User: How can a nanobody grip a surface that mixes exposed acids, nearby bases and a loop with little side chain to hold? The target is a bacterial tRNA-binding domain-containing protein.

Target: MGTVSFEEFSRIEMRVGKVESVEDHPGADKLYILRVNIGDRTIQTVAGLKPYMNREALKGRLVTVVVNLEPAMLRGVRSEGMILAAQEGERVVLLVPDGEIGAGARIR

Starting nanobody: QVQLAESGGGLVQAGGSLRLSCAASGRNFRALAMGWFRQAPGKERDFVAGIIISTGRTYYADSVKGRFTITRDNYKNTLYLQMDSLKPEDTAVYYCKGIYESLSSSSEISVWGQGTLVTVSS

Predicted starting complex, target first:
Amino acid sequence: MGTVSFEEFSRIEMRVGKVESVEDHPGADKLYILRVNIGDRTIQTVAGLKPYMNREALKGRLVTVVVNLEPAMLRGVRSEGMILAAQEGERVVLLVPDGEIGAGARIR
Amino acid sequence: QVQLAESGGGLVQAGGSLRLSCAASGRNFRALAMGWFRQAPGKERDFVAGIIISTGRTYYADSVKGRFTITRDNYKNTLYLQMDSLKPEDTAVYYCKGIYESLSSSSEISVWGQGTLVTVSS
């Protein structure tokens, strides 16, 4: 695996987001459709988190979101960002702020 | 427990319209989301359209957006798919799917209907 330059990494825009809603994806068994407040707007994202956590565990939670990905269609639903998670085998956990901070905070 | 029954399929000429229905029966379950899928011969079952019951929000595959409309009659517990401007490529067996939550245990299940054939001739 090669390295990336600081300039390459700096093109990725990340924000602290607050999960406002979580819906089951009607077209995919493993996907949630989330609406995430990133401070200045709310974005829609599609994430394969359903096997690992309940809707209740996600709603209202602060998360780390990549917000400048090219939009993608995932089983007929538009996804405008990516919630970051760590995976170890079958264990998946979200990357979250260590302390209190507001939705929309920049990640550097 | 929950059973889904599709109807309304048939033979139609290109450019025509059909309306599919999916009647749900069963007790002690709450619908969370419902959708339509289709399977053409030799292909995987593809998502067509879906609706979130609590919000009424709808989602469509790109191939049908603007031509198909999903709706639900809450009183009759029936899901509909209005299919307009039909093309031969829409030929498939159409399946209804529901995601339900048990009112007693809060467990979640997925339920499929047996399908209804739609044939679009040119």

Reply: It has to match both charge and shape. The target's loop, Pro26, Gly27 and Ala28, is flanked by acidic Glu23, Asp24 and Asp29, with Lys50, Arg55 and Glu56 nearby. Numbering is sequential along each chain, not by an antibody scheme. All structures and outcomes here are computed, with no experimental confirmation.

User: The first design mutates the nanobody with I52T, I99K and E101R. In CDR2, Ile52 rests against the target's Glu23 and Pro26. In CDR3, Ile99 grazes the loop and Glu101 has no steady partner. What happens?

Reply: Predicted binding is stronger, and this becomes the template, the best design so far. Thr52 adds a hydrogen bond to the target's Glu23. Lys99 forms a salt bridge with Asp24 and hydrogen-bonds to the loop backbone, while Arg101 pairs with Glu56. Any of these could contribute.

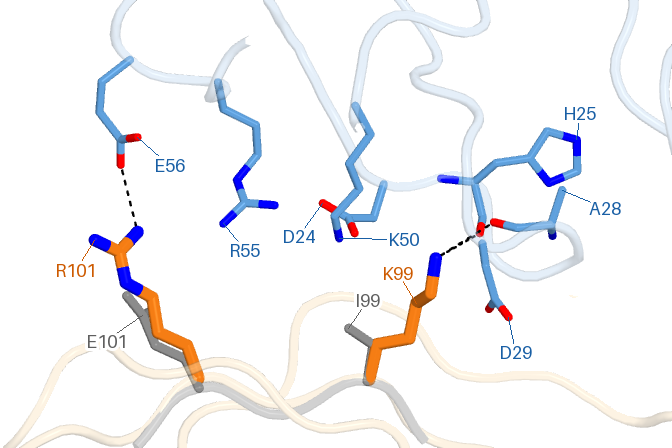
I99K and E101R near the target's Asp24 and Glu56, with old side chains gray, new ones orange and target residues blue. Dashes in these pictures mark polar contacts in a single prediction; some don't hold up in repeat predictions, and the text doesn't count them.

User: What about K99W, replacing the lysine paired with the target's Asp24?

Reply: It is predicted to bind more tightly and becomes the template. Trp99 lies along the target's Pro26, Gly27 and Ala28 and hydrogen-bonds to Asp29, while the binder's Leu32 now meets Asp24. A broad ring probably suits this flat loop, and it removes a positive charge from beside the target's Lys50.

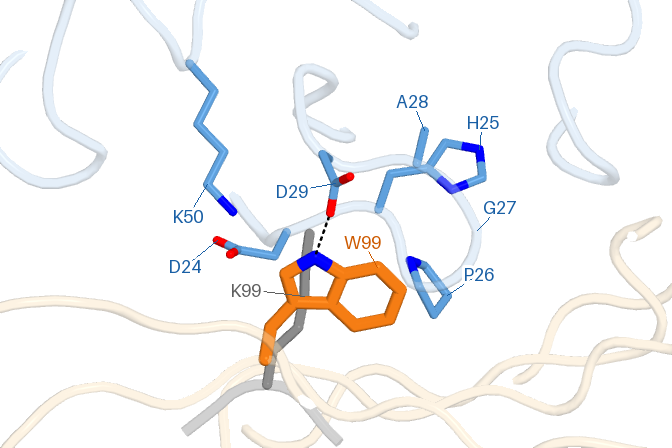
K99W beside target residues Asp24 through Asp29 and Lys50.

User: Next come I51V, W99K and S110Y. Ile51 grazes the target's Pro26, Trp99 covers the loop, and Ser110 brushes Asp29.

Reply: This design underperforms badly in silico. Val51 stays marginal, Lys99 returns to the target's Asp24, and Tyr110 contacts Asp29 and its backbone. Losing the tryptophan probably accounts for some of the drop.

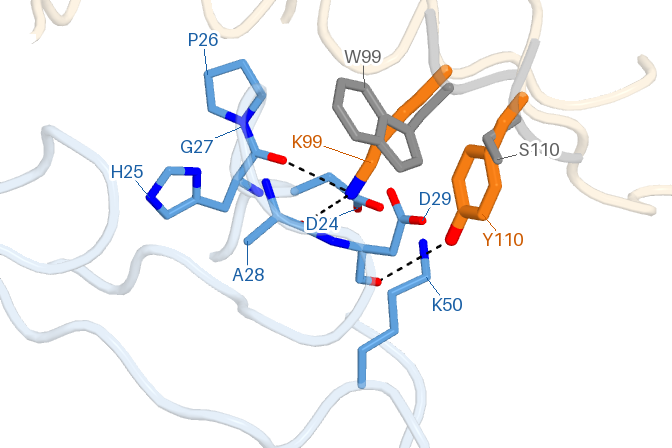
W99K and S110Y around the target's Asp24, Pro26 and Asp29.

User: And W99K with S106T? Trp99 lies on the target's loop, while Ser106 has no lasting contact.

Reply: Predicted binding is weaker. Thr106 finds no partner either, so the likely cause is again trading the ring's coverage for lysine's salt bridge.

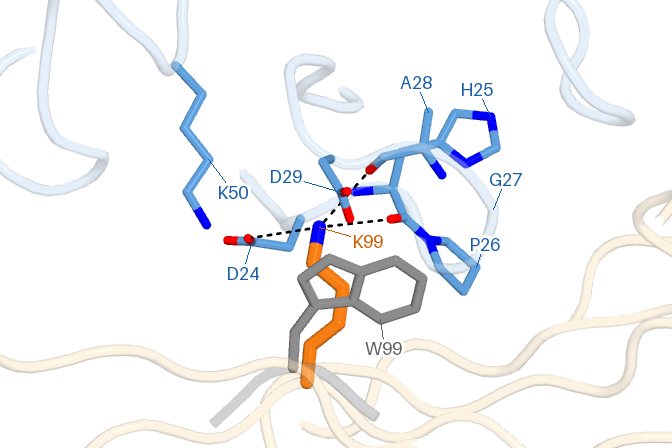
W99K beside the target's Asp24, Pro26 and Asp29.

User: What does S110Y do alone, where serine just brushes the target's Asp29?

Reply: It is predicted to bind far more weakly. Tyr110 touches and hydrogen-bonds to Asp29, so the contacts do not explain the loss. It may also have hurt the earlier triple mutant.

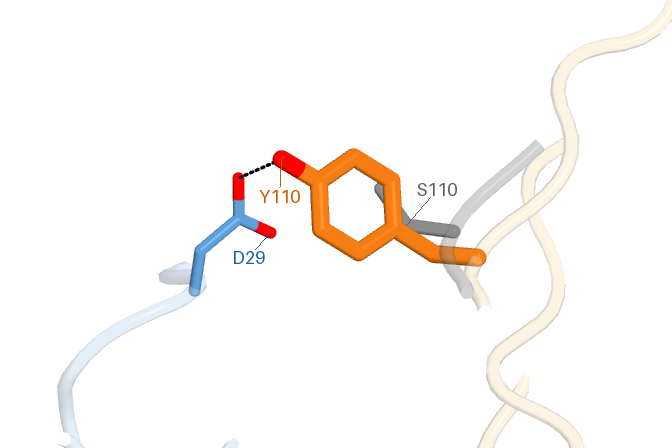
S110Y next to the target's Asp29.

User: Consider L32F, G50D and T52V. Leu32 touches the target's Asp24, Gly50 grazes Pro26, and Thr52 hydrogen-bonds to Glu23.

Reply: Predicted binding falls sharply, and the nanobody cannot be placed reliably. Valine lacks threonine's hydroxyl, and aspartate brings charge near an acidic stretch, but the effects cannot be separated.

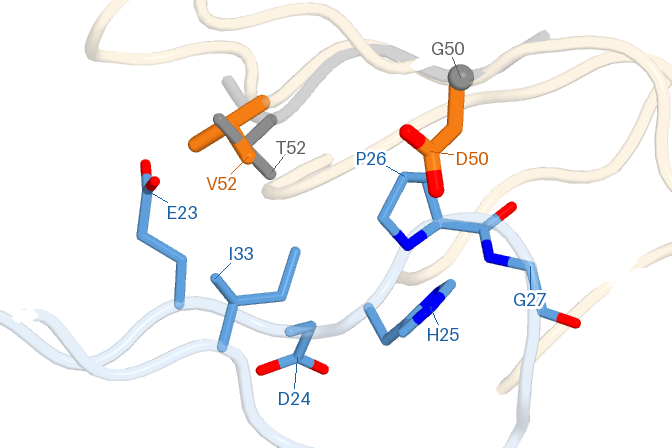
T52V and G50D overlaid on the template's pose, near the target's Glu23 and Pro26.

User: How about R101Q? Arg101 pairs with the target's Glu56 but sits close to Arg55.

Reply: Predicted binding is essentially unchanged, and the template stays. Gln101 only skims Arg55. Perhaps the lost attraction and the relieved repulsion cancel.

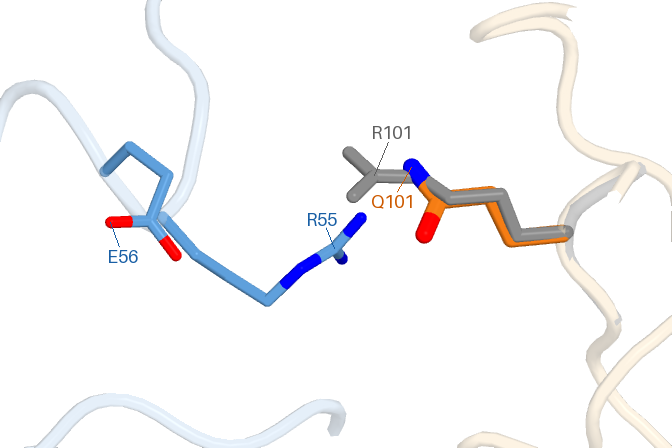
R101Q near the target's Arg55 and Glu56.

User: Now Y59N with R101Y. In CDR2, Tyr59 nestles against the target's Pro26, Ile33 and Val77, while Arg101 reaches Glu56.

Reply: The pair underperforms heavily in silico, with no dependable pose. Since position 101 tolerates glutamine, suspicion falls on small, polar Asn59 facing a hydrophobic patch, though Tyr101 could contribute.

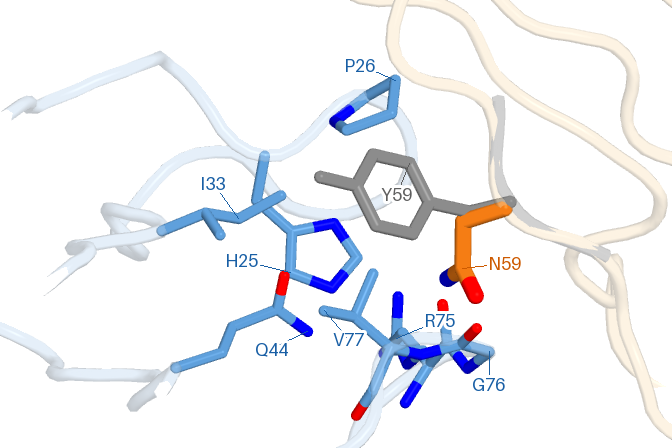
Y59N overlaid on the template's pose, near the target's Pro26, Ile33 and Val77.

User: What of E108Y? This CDR3 glutamate forms a salt bridge with the target's Arg55, close to the like-charged Asp24.

Reply: Predicted binding is much weaker. Tyr108 hydrogen-bonds to Arg55, but a neutral partner apparently cannot replace the charge pair.

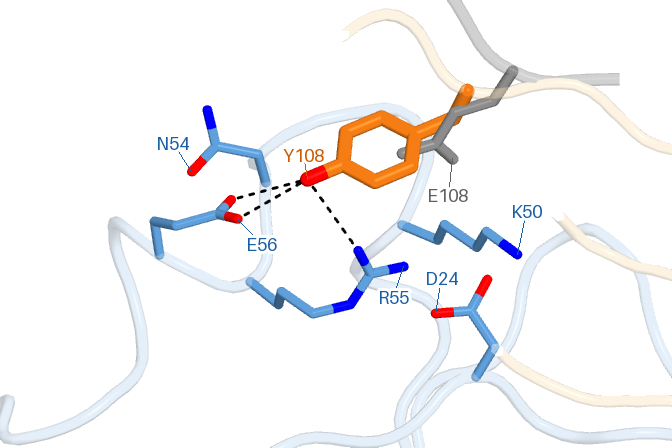
E108Y among the target's Asp24, Lys50 and Arg55.

User: Take R57K, Y59K and K97F. Arg57 pairs with the target's Glu23 near Arg35, Tyr59 covers the hydrophobic patch, and Lys97 pairs with Asp29.

Reply: This design is predicted to bind much more weakly, and its placement is uncertain. It puts a charge on the patch and removes Asp29's salt-bridge partner, either of which could be costly.

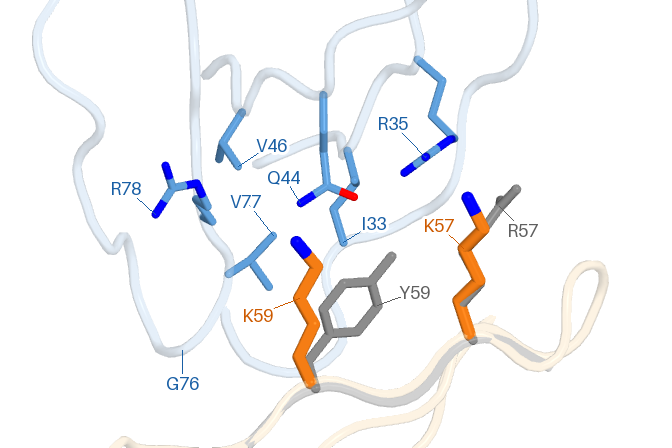
Y59K and R57K overlaid on the template's pose, near the target's Ile33, Arg35 and Val77.

User: And Y59G alone, removing the ring that meets the target's Pro26, Ile33 and Val77?

Reply: Predicted binding drops steeply, and no reliable pose emerges. This isolates Tyr59 as important, probably because it fills the patch, although glycine may also loosen the backbone.

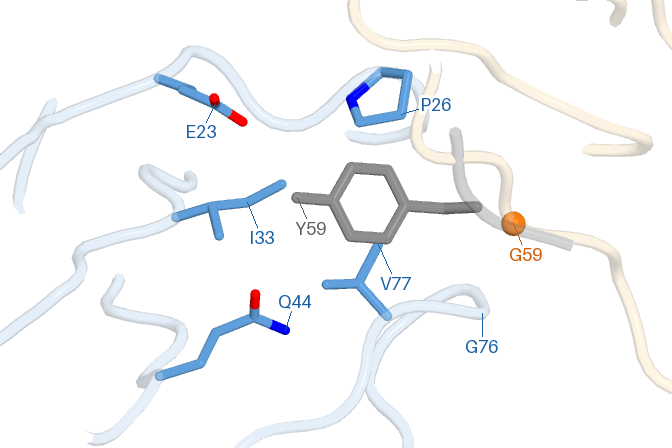
Y59G near the target's Pro26, Ile33 and Val77.

User: What about I51V with T55S? Ile51 skims the target's Pro26, and Thr55 touches Glu23 and hydrogen-bonds to it through side chain and backbone.

Reply: It outperforms the template in silico and replaces it. Ser55 keeps those hydrogen bonds and Val51 remains peripheral, while the binder's Ser54 loses its bond to Glu23. The contacts offer no clear reason for the gain.

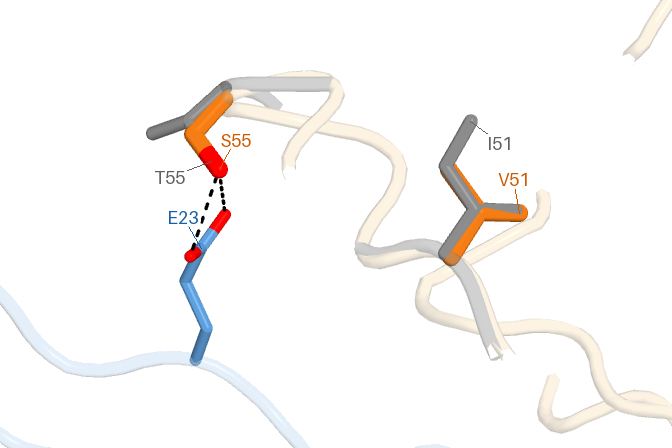
T55S and I51V with the target's Glu23.

User: Then T52N, where threonine hydrogen-bonds to the target's Glu23 and touches Pro26?

Reply: Predicted binding is far weaker. Asn52 still touches Glu23 but loses the hydrogen bond and Pro26. The binder's Arg57 and Tyr59 engage Glu23, while its Leu32 and Ala33 leave Asp24. Polarity alone seems insufficient without the right shape.

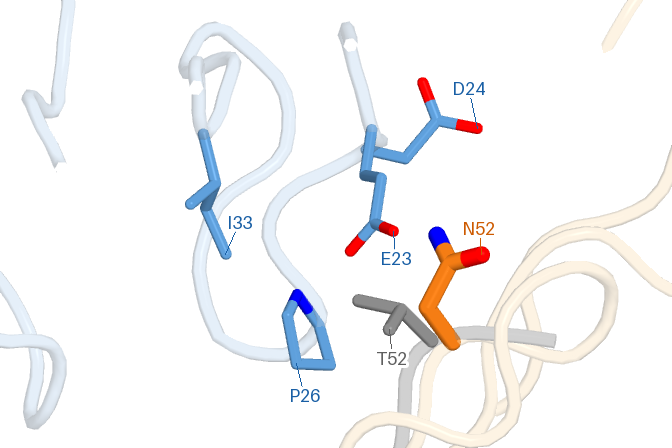
T52N near the target's Glu23, Asp24 and Pro26.

User: How do V51I and Y59F fare? Val51 grazes the target's Pro26, and Tyr59 sits on the hydrophobic patch.

Reply: They are predicted to bind more weakly. Phe59 keeps the patch and adds the target's Gly76, but the binder's framework Phe47 loses Pro26 and Gly76. Either the missing hydroxyl or the restored isoleucine could be responsible.

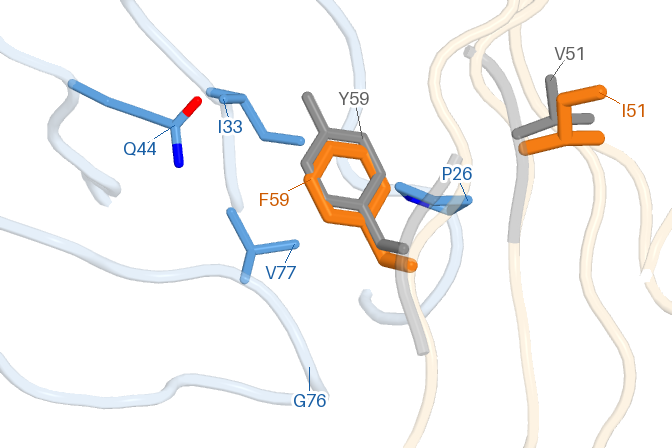
Y59F and V51I near the target's Pro26, Ile33, Gly76 and Val77.

User: And T52L, at the threonine that meets the target's Glu23 and Pro26?

Reply: It underperforms by a wide margin in silico. Leu52 touches both but cannot hydrogen-bond through its side chain, and the binder's Leu32 and Ala33 again leave Asp24. As with asparagine, the larger side chain may shift the fit.

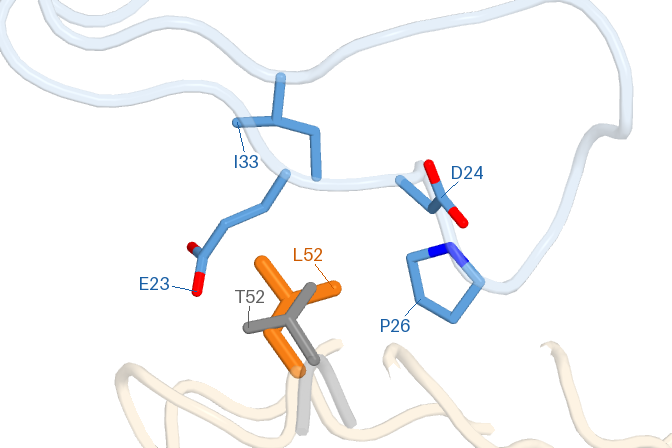
T52L near the target's Glu23, Asp24 and Pro26.

User: Consider G35I, Y59V and W99L. Gly35 skims the target's Pro26, Tyr59 covers the patch, and Trp99 spans Pro26, Gly27 and Asp29.

Reply: Predicted binding is much weaker, with no trustworthy pose. Both aromatic rings are gone and Ile35 may crowd the loop, so the cause is unresolved.

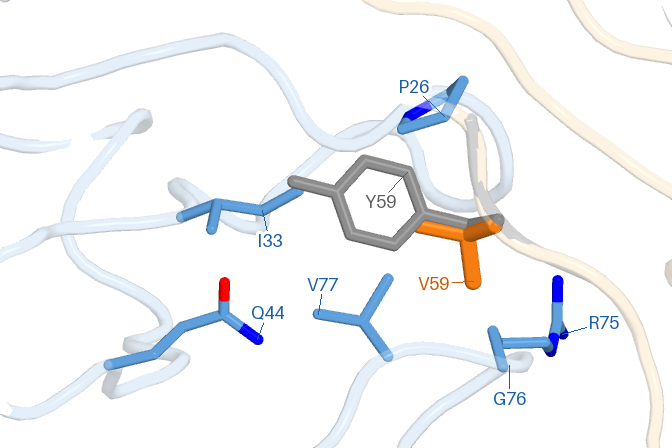
Y59V overlaid on the template's pose, near the target's Pro26, Ile33 and Val77.

User: What about L32P, S54G and Y59L? Leu32 contacts the target's Asp24, Ser54 brushes Glu23, and Tyr59 lies on the patch.

Reply: This design is predicted to bind far more weakly and has no settled placement. Leucine may not substitute for a flat ring, though proline and glycine could also distort the CDRs.

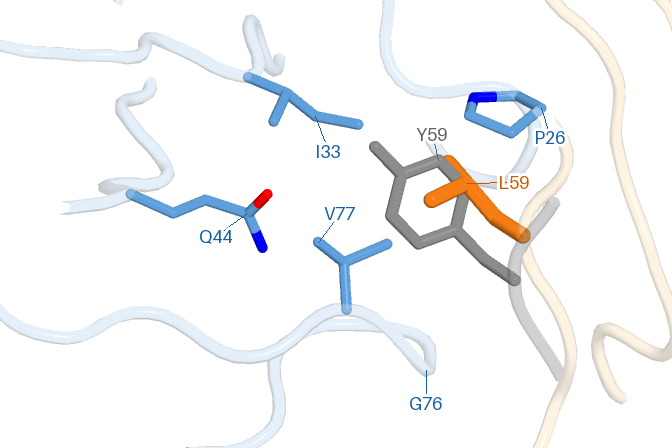
Y59L near the target's Pro26, Ile33 and Val77.

User: Which design is best overall, and what does this target want?

Reply: The best carries I51V, I52T, T55S, I99W and E101R. It has a confidently modelled interface and is predicted to bind far more tightly than the start.

Final nanobody: QVQLAESGGGLVQAGGSLRLSCAASGRNFRALAMGWFRQAPGKERDFVAGVTISSGRTYYADSVKGRFTITRDNYKNTLYLQMDSLKPEDTAVYYCKGWYRSLSSSSEISVWGQGTLVTVSS

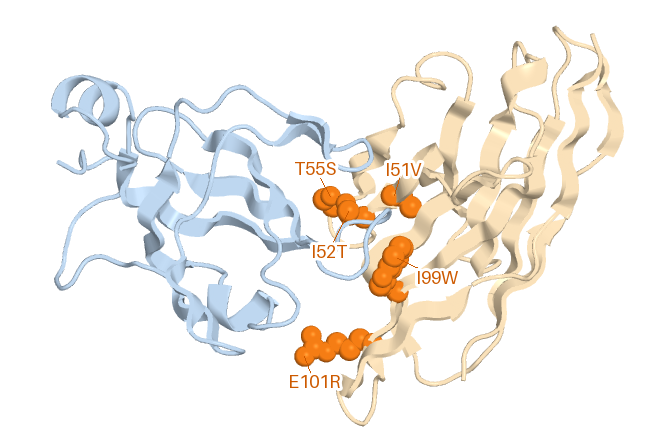
The final complex, with the target pale blue, the binder pale orange and side chains that differ from the start as orange spheres.

The predictions favor surrounding the target's Pro26 and Gly27 with aromatic rings: the binder's Trp99, Tyr59 and framework Phe37 and Phe47, with Tyr59 also covering the target's Ile33 and Val77. They favor small hydroxyl side chains, Thr52 and Ser55, for the target's Glu23, and an acid at binder position 108 for its Arg55. The binder's Lys97 pairs with Asp29, though it is never varied alone, and position 101 accepts arginine or glutamine.

They disfavor losing the ring at 59, lysine in place of Trp99, asparagine or leucine at 52, and tyrosine at 108 or 110, even when it brings a new hydrogen bond.